# Minibinder replacements against a Zunongwangia lipocalin-like protein

A strand tyrosine, set among methionines and isoleucines, was the landmark of the largely hydrophobic site on the target, a lipocalin-like domain-containing protein from Zunongwangia. All structures and binding outcomes described here were predicted by computation, and none came from an assay.

Target sequence: MKKLFLMPMLLVCFLVSSCGSDDDNDPKVSNNLSGTWEVSDVYYEGDANIGEMNYQFIGQSVSFDDYIFVFNNDGTFTSSGAYTAELTMIMNGQEYTIEEAVPYSSVSGNYSIVEDILYFETASEEQEVEIIELSSNRMILNVSGSAALTGGLEGIANVDVMEITLQKQ

Starting binder sequence: MNFDFDSDDDDDKKLLEKLKKLLKKIEKIVKEINENGDDEFSDEEIEELIKFGLLLFKYIPMRALFGGEAR

Backbone model:
Amino acid sequence: MKKLFLMPMLLVCFLVSSCGSDDDNDPKVSNNLSGTWEVSDVYYEGDANIGEMNYQFIGQSVSFDDYIFVFNNDGTFTSSGAYTAELTMIMNGQEYTIEEAVPYSSVSGNYSIVEDILYFETASEEQEVEIIELSSNRMILNVSGSAALTGGLEGIANVDVMEITLQKQ
Amino acid sequence: MNFDFDSDDDDDKKLLEKLKKLLKKIEKIVKEINENGDDEFSDEEIEELIKFGLLLFKYIPMRALFGGEAR
Repeated sequence: MKKLFLMPMLLVCFLVSSCGSDDDNDPKVSNNLSGTWEVSDVYYEGDANIGEMNYQFIGQSVSFDDYIFVFNNDGTFTSSGAYTAELTMIMNGQEYTIEEAVPYSSVSGNYSIVEDILYFETASEEQEVEIIELSSNRMILNVSGSAALTGGLEGIANVDVMEITLQKQ
Repeated sequence: MNFDFDSDDDDDKKLLEKLKKLLKKIEKIVKEINENGDDEFSDEEIEELIKFGLLLFKYIPMRALFGGEAR
């Protein structure tokens, strides 16, 4: 859809971009995005409901193992790494905290930007995130919209906020 | 290739199955508490509620940001 149009437009921009694609409706952020970015913070909060039982949760990163994103000029990206988060759950007025390692992962795919939305296509999944801040050395992404749980878990949990802070290398 | 020793693929599928089983237990616990009164969970019930919540919290980050979910 939009990402499909932007991906071909980006590729064509290498062939035709000398003709003025820099002034096209492409987001102003394109000159800042390319490069290697390290994740320096991950924060999320949300809730889950089962009947009248409510769980509230907060995730806060505490350490990283080379969690990076690489955005290439050809419209491709890679991401890899791991991090550890402190998970705080509030259930029935009680608070429970653990540290949880988020598994090491490696993904690749295509990206595109329209205004302040960053679109990803990985494997067979499409995802969009909001660019809250983008400068020459810092980026904050908001993964708005909750994780939809499938397989009989639909509508149980909502992730209200998920913010990822990245620093350019 | 998904072997028993390939923990990433097996863990995701097993995690979802564990969540489904725990969800059924939790729904039963919550139903019984609602029918009997408002706030008396046994220690065993509290352990199950905590286990479900923590497992769900582990699953949520794997689903909410790419890299933990492929279709």

That tyrosine was target Tyr55. The 71-residue binder laid its first helix against target Ile50, Met53, Leu153 and Ile156. Its second helix ran from Tyr55 across target Leu87, Ile98 and Glu100 to Tyr44, and the following loop reached target Phe69. Each mutant was built on, and compared with, the best design up to that point, called the baseline.

## E69G

E69G was predicted to be neutral and was not kept. Binder Glu69, in the C-terminal loop, had only grazed target Glu125, suggesting little to lose. The mutant could not be placed reliably, so its contacts were unknown.

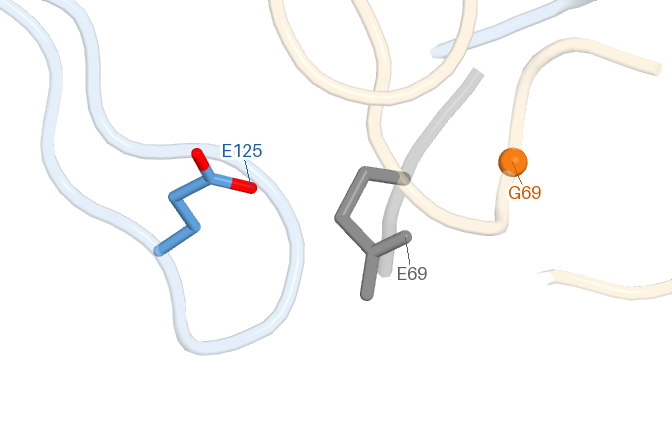
E69G is overlaid on the earlier pose near target Glu125, with the old side chain gray, the new one orange and target residues blue. Dashes in these pictures mark polar contacts in a single prediction; the text counts only contacts that most of the models share.

## D8L and R63Y

With D8L and R63Y together, predicted affinity decreased, and the pair was dropped. Binder Asp8, in a loop, had no consistent target contact, while Arg63 in the second helix brushed target Ala148 and Thr150. Both charges gave way to hydrophobic bulk, but without a dependable pose neither replacement could be blamed.

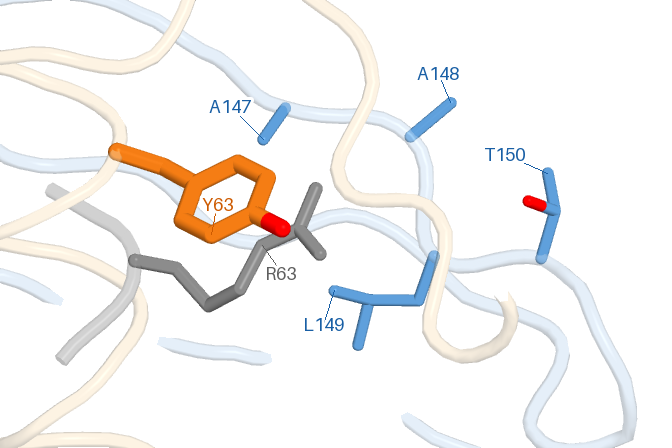
R63Y is shown with target Ala147, Ala148, Leu149 and Thr150.

## F52Y

The F52Y mutant was predicted to bind more weakly and was rejected. Binder Phe52, in the second helix, had rested against target Ile50 and Tyr55. An added hydroxyl may be hard to accommodate in that nonpolar contact, although the mutant's pose was too uncertain to confirm this.

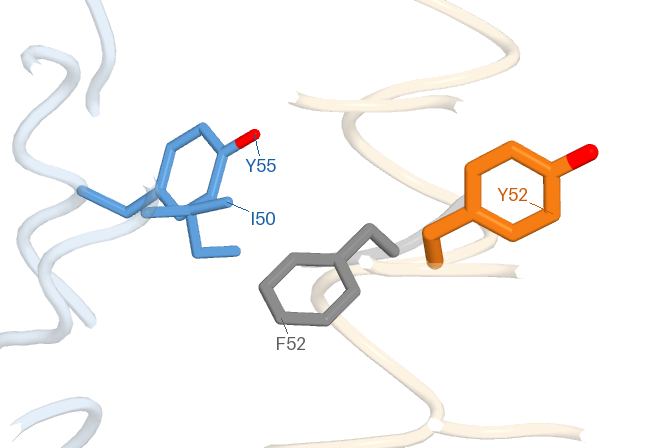
F52Y is shown with target Ile50 and Tyr55.

## L23Y

L23Y left predicted affinity essentially unchanged and was not retained. Like the leucine, binder Tyr23 in the first helix lay against target Ile50 and Ile156, and it also reached Leu153. As the pose shifted, binder Lys20 gained contact with target Leu153 and binder Leu19 lost it, so the larger ring seemed mainly to redistribute packing.

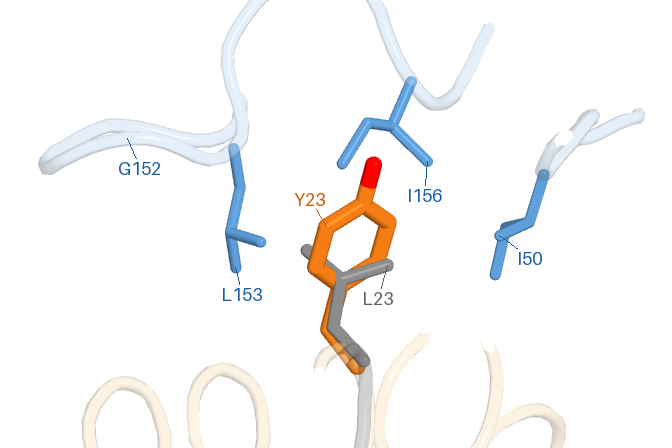
L23Y is shown with target Ile50, Gly152, Leu153 and Ile156.

## R71N

The predicted effect of R71N was neutral, and the baseline stood. The binder's terminal arginine had just skimmed target Ser124, and asparagine found no regular partner. The pose moved, but this end of the chain appeared to contribute little.

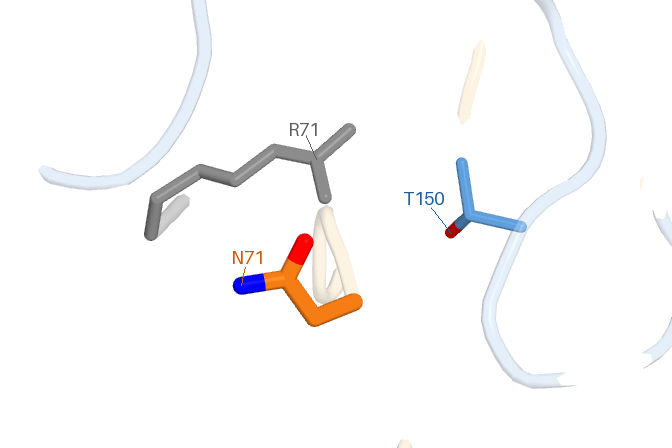
R71N is shown near target Thr150, with the old binder overlaid on the new pose.

## L54R

L54R improved the modelled interface and became the baseline. Binder Leu54, in the second helix, had leaned on target Ile98. Arginine preserved that contact and extended to target Glu100, forming a salt bridge. Its long aliphatic stem and charged tip plausibly suited a spot where a hydrophobic residue adjoined an acid. The pose also shifted, with contacts gained and lost elsewhere, so the bridge may not have been the whole explanation.

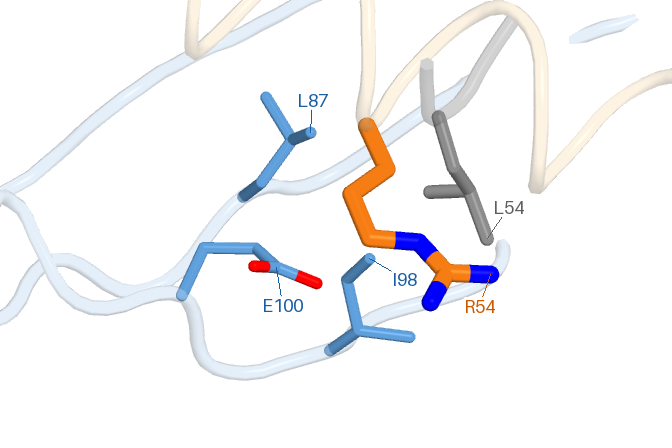
L54R is shown with target Leu87, Ile98 and Glu100.

## F41Y and F66Y

Combining F41Y and F66Y made no appreciable difference to predicted binding, and neither was kept. In the loop between the binder's helices, Tyr41 held on to target Asn92 but lost Met53. In the C-terminal loop, binder Phe66 had contacted target Phe69, Phe77, Val107 and Phe120, with a backbone hydrogen bond to Gln127. Tyr66 met only target Ser105 and Val107, suggesting that the aromatic cluster mattered less than it appeared to.

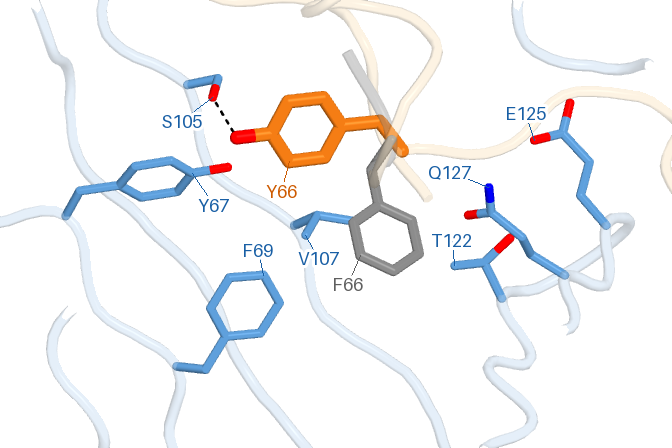
F66Y is shown with target residues including Phe69, Ser105, Val107 and Gln127.

## F66M

F66M was likewise predicted to be neutral and was set aside. Methionine gave up the ring's close packing and the backbone hydrogen bond, retaining only glancing contacts with target residues such as Phe77 and Val107. An aromatic side chain seemed unnecessary at binder position 66.

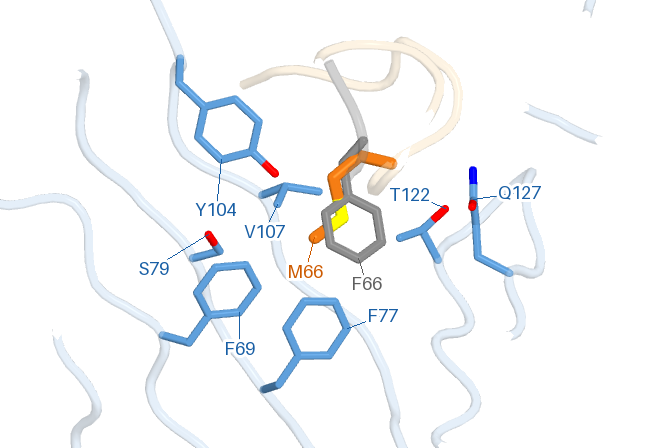
F66M is shown with target residues including Phe69, Phe77, Val107 and Gln127.

## L49A and E69K

The modelled interface deteriorated with L49A and E69K, which were discarded. At binder position 49 in the second helix, alanine kept the backbone hydrogen bond to target Tyr55 and the contact with Met91, but no longer packed against the tyrosine. Binder Lys69 formed a new salt bridge to target Glu125. Lost hydrophobic packing may have outweighed an ion pair on a loop, though the replacements were not separated.

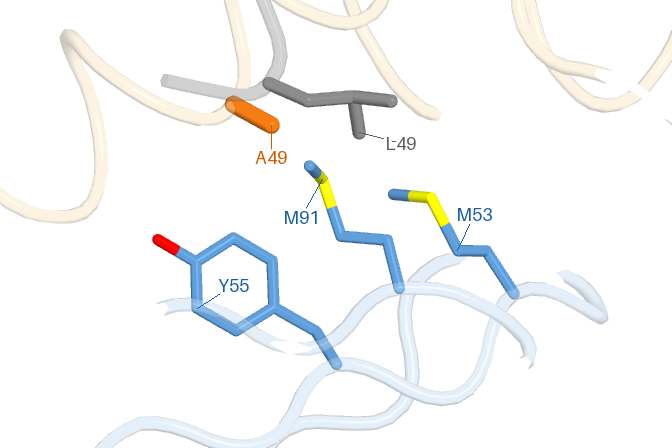
L49A is shown with target Met53, Tyr55 and Met91.

## L23M and L65F

Predicted affinity increased with L23M and L65F, and both entered the baseline. Binder Met23 maintained contact with target Ile50 and Ile156 and added Gly155. Binder Phe65, just past the second helix, stayed against target Phe69 and Ile164 but lost Phe120. Elsewhere, binder Phe52 gained target Ala48 and Ile156, while binder Leu16 left target Gly152 and Leu153. A flexible methionine or a broader ring could each have fitted the hydrophobic surface better, so the credit belonged to the pair.

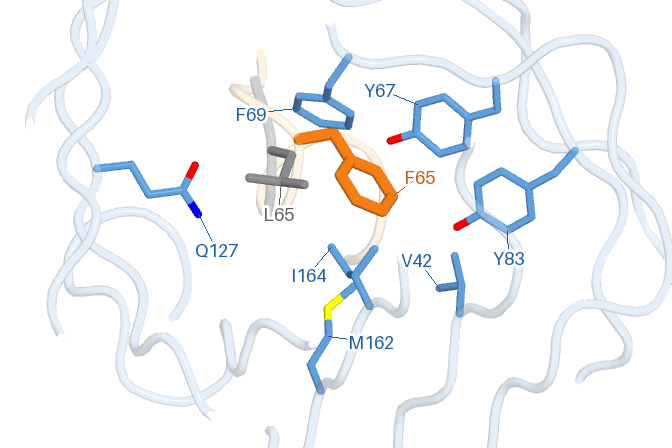
L65F is shown with target residues including Tyr67, Phe69, Met162 and Ile164.

## E40L

Predicted binding held steady with E40L, which was not adopted. Both glutamate and leucine, in the loop between the binder's helices, made only marginal contact with target Gln94. The added hydrophobic surface apparently had little to pack against.

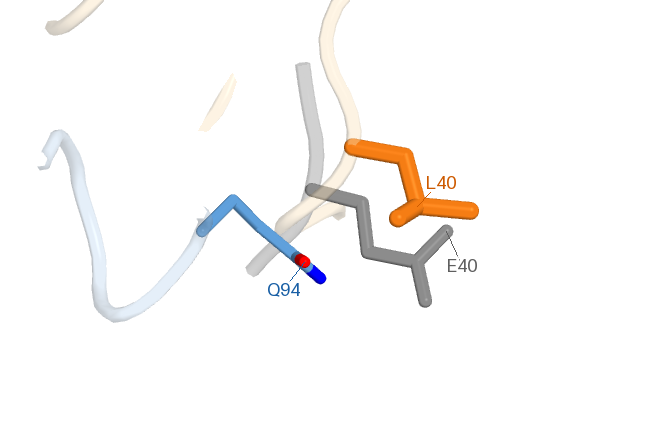
E40L is shown with target Gln94.

## F57H

The F57H mutant was predicted to bind more tightly and took over as the baseline. Binder Phe57, in the second helix, had packed only against target Leu87. Histidine retained that contact, added target Ala85, Glu100 and Val102, and formed a hydrogen bond with Tyr44. A smaller ring with polar nitrogens probably matched this mixed surface better, since it could both pack and hydrogen bond.

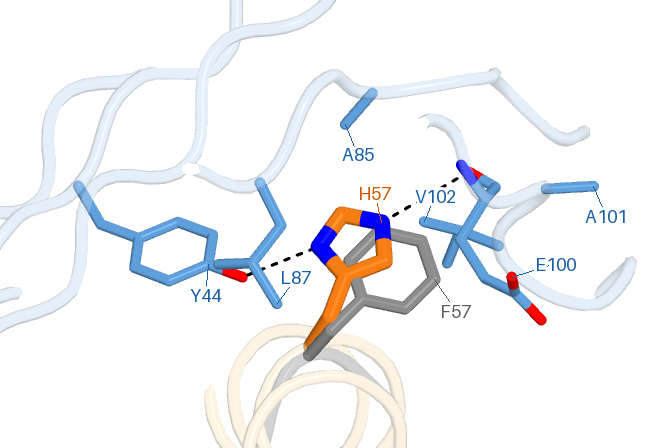
F57H is shown with target residues including Tyr44, Ala85, Leu87, Glu100 and Val102.

## E35K

E35K was neutral in the prediction and was left out. Neither side chain at this position in the binder's first helix engaged the target consistently. Neighbouring binder Asn34 lost its hydrogen bond to target Glu52 without an evident cost.

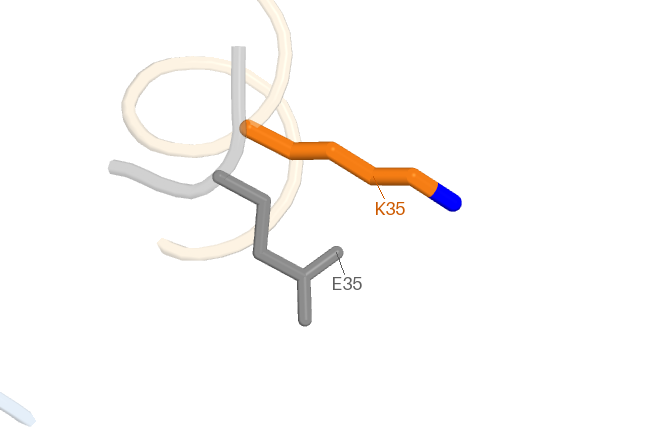
E35K is shown with no target residue close enough to be drawn.

## I60L

I60L was predicted to be deleterious, so isoleucine stayed. From the second helix, binder Ile60 had contacted target Tyr44, Phe57, Leu153, Val159 and Met162. Leucine reached only Tyr44, and adjacent binder Tyr59 lost its packing and hydrogen bond with target Gly152. Because the two side chains are isomers, this hydrophobic pocket appeared sensitive to shape.

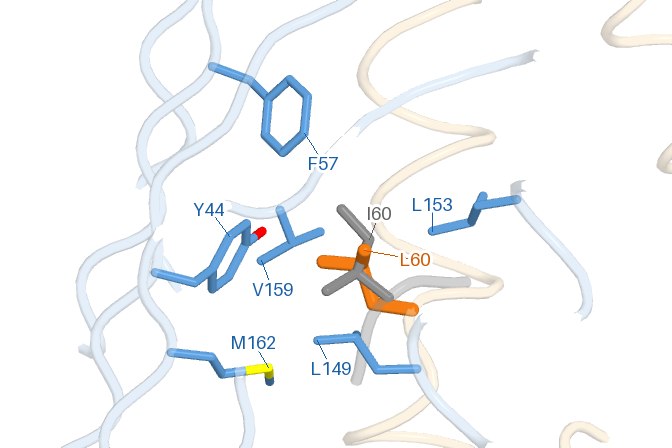
I60L is shown with target residues including Tyr44, Phe57, Leu153, Val159 and Met162.

## G53H and K58W

With G53H and K58W, the modelled interface deteriorated sharply, and both were rejected. In the second helix, binder Gly53 had made a backbone hydrogen bond to target Tyr55. Histidine also bonded to Tyr55 and pressed against target Phe57, Leu87 and Met89. Binder Lys58 had only brushed target Pro103, whereas tryptophan packed on it and hydrogen bonded to target Glu100 and the Ala101 backbone.

Despite these additions, the pose shifted and binder Leu49 lost its backbone bond to target Tyr55. Bulk in place of glycine may have disturbed the helix's close fit, but the tryptophan could also have been responsible.

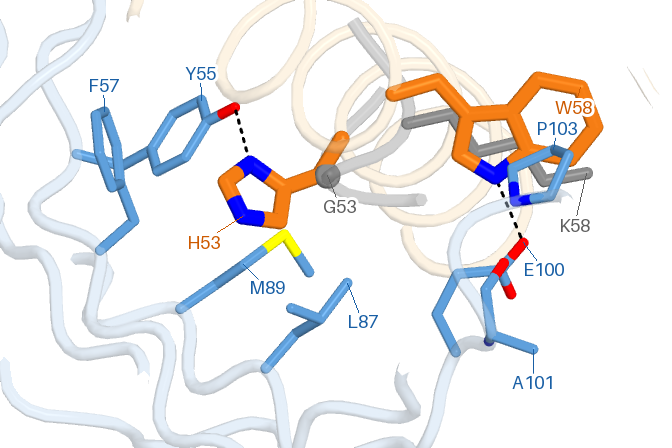
G53H and K58W are shown with target residues including Tyr55, Phe57, Leu87, Glu100 and Pro103.

## P61N

P61N was predicted to be beneficial and was carried forward. Binder Pro61, late in the second helix, had touched target Val102. Asparagine kept that contact and both packed against and hydrogen bonded to target Tyr83, while binder Arg63 gained packing with target Ala148. The amide seemed well suited to the tyrosine hydroxyl, and removing proline may also have eased the helix geometry.

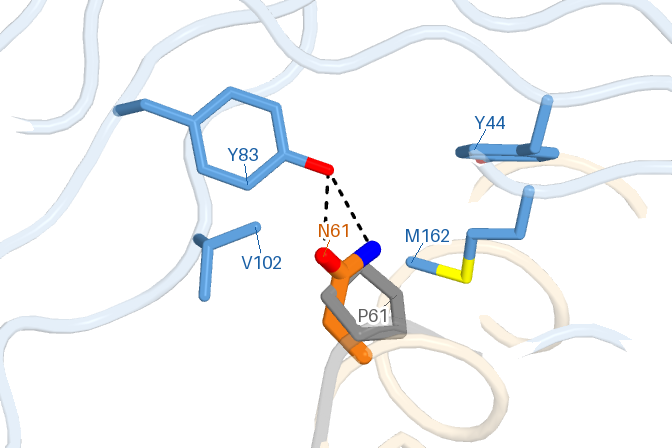
P61N is shown with target Tyr44, Tyr83, Val102 and Met162.

## R63K

R63K produced no clear change in predicted affinity, and arginine was retained. Binder Arg63 had by then formed a salt bridge with target Glu125, hydrogen bonds with Gln127 and Ala148, and packing with Ala148 and Leu149. Lysine kept only target Leu149. Binder Ala64 picked up a backbone bond to target Gln127, which may have compensated in part, but the contacts did not fully explain the tolerance.

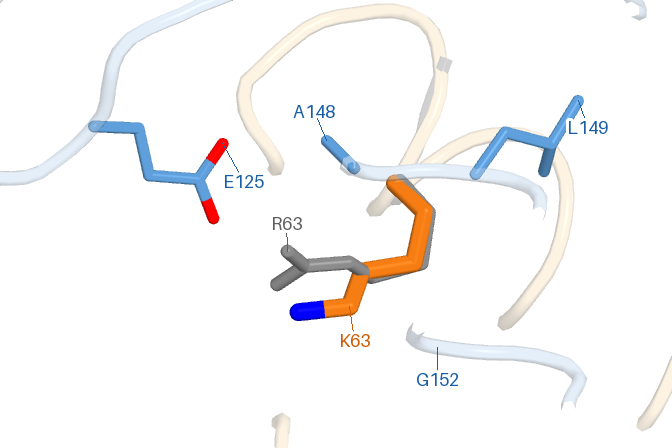
R63K is shown with target Glu125, Ala148, Leu149 and Gly152.

## F52S and I60V

The mutant carrying F52S and I60V was predicted to bind far more weakly and was discarded. Binder Ser52 traded the ring's packing against target Ala48, Ile50 and Tyr55 for a hydrogen bond to Tyr55. Binder Val60 kept most of isoleucine's partners but no longer reached target Phe57, and binder Leu49 lost its backbone bond to target Tyr55. Shrinking both hydrophobic side chains probably left the interface underfilled, though their separate shares were unknown.

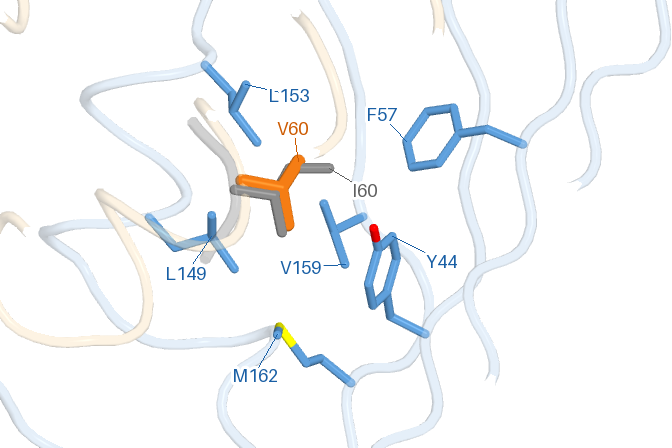
I60V is shown with target residues including Tyr44, Phe57, Leu153, Val159 and Met162.

## F66G

F66G was predicted to be neutral and was not kept. In this baseline, binder Phe66 only grazed target Phe69, and glycine lay loosely near target Val107, Glu125 and Gln127. As with tyrosine and methionine, the side chain here seemed to matter little.

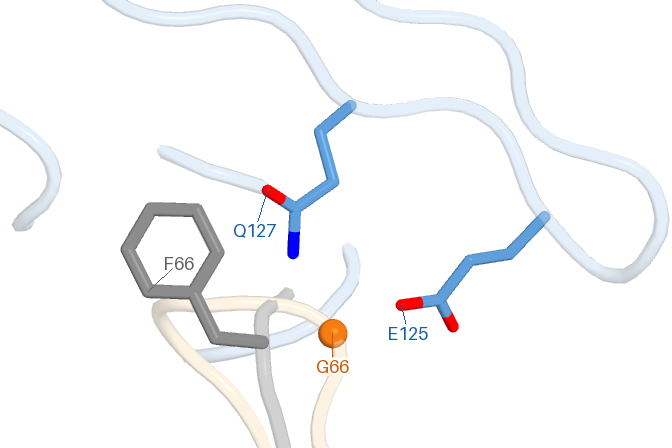
F66G is shown near target Glu125 and Gln127, with the old binder overlaid on the new pose.

## The resulting design

The best design combined L23M, L54R, F57H, P61N and L65F. It was predicted to bind far more tightly than the starting binder, with a confidently modelled interface.

Final binder sequence: MNFDFDSDDDDDKKLLEKLKKLMKKIEKIVKEINENGDDEFSDEEIEELIKFGRLLHKYINMRAFFGGEAR

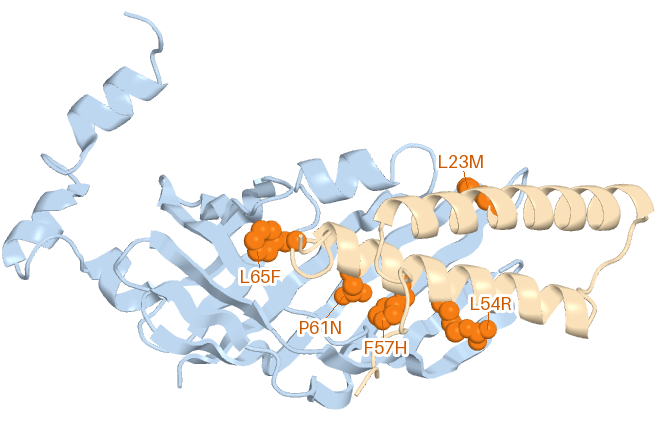
The final complex is shown with the target pale blue, the binder pale orange and the side chains that differ from the start as orange spheres.

## What the predictions favored

The binder's second helix carried most of the interface. The predictions favored phenylalanine at binder position 52, against target Ile50 and Tyr55, and isoleucine at 60, in the pocket around target Phe57 and Val159. Binder Leu49 and Gly53, both beside target Tyr55, also appeared worth preserving, though each was replaced only within a pair. Binder Met23 and Phe65 were favored jointly on the flanking hydrophobic patches.

Where the target offered polar groups, the predictions favored side chains that could both pack and pair with them: binder Arg54 beside target Ile98 and Glu100, His57 at target Tyr44, and Asn61 at target Tyr83. The final model retained the histidine and asparagine hydrogen bonds, while Arg54 showed packing without its earlier salt bridge.

Single replacements at binder positions 35, 40, 66, 69 and 71 offered no predicted gain. The changes to avoid, according to the predictions, were making position 52 more polar, reshaping Ile60, and adding bulk at 53 and 58 together. New salt bridges and hydrogen bonds did not rescue predicted affinity when the fit around target Tyr55 was disturbed.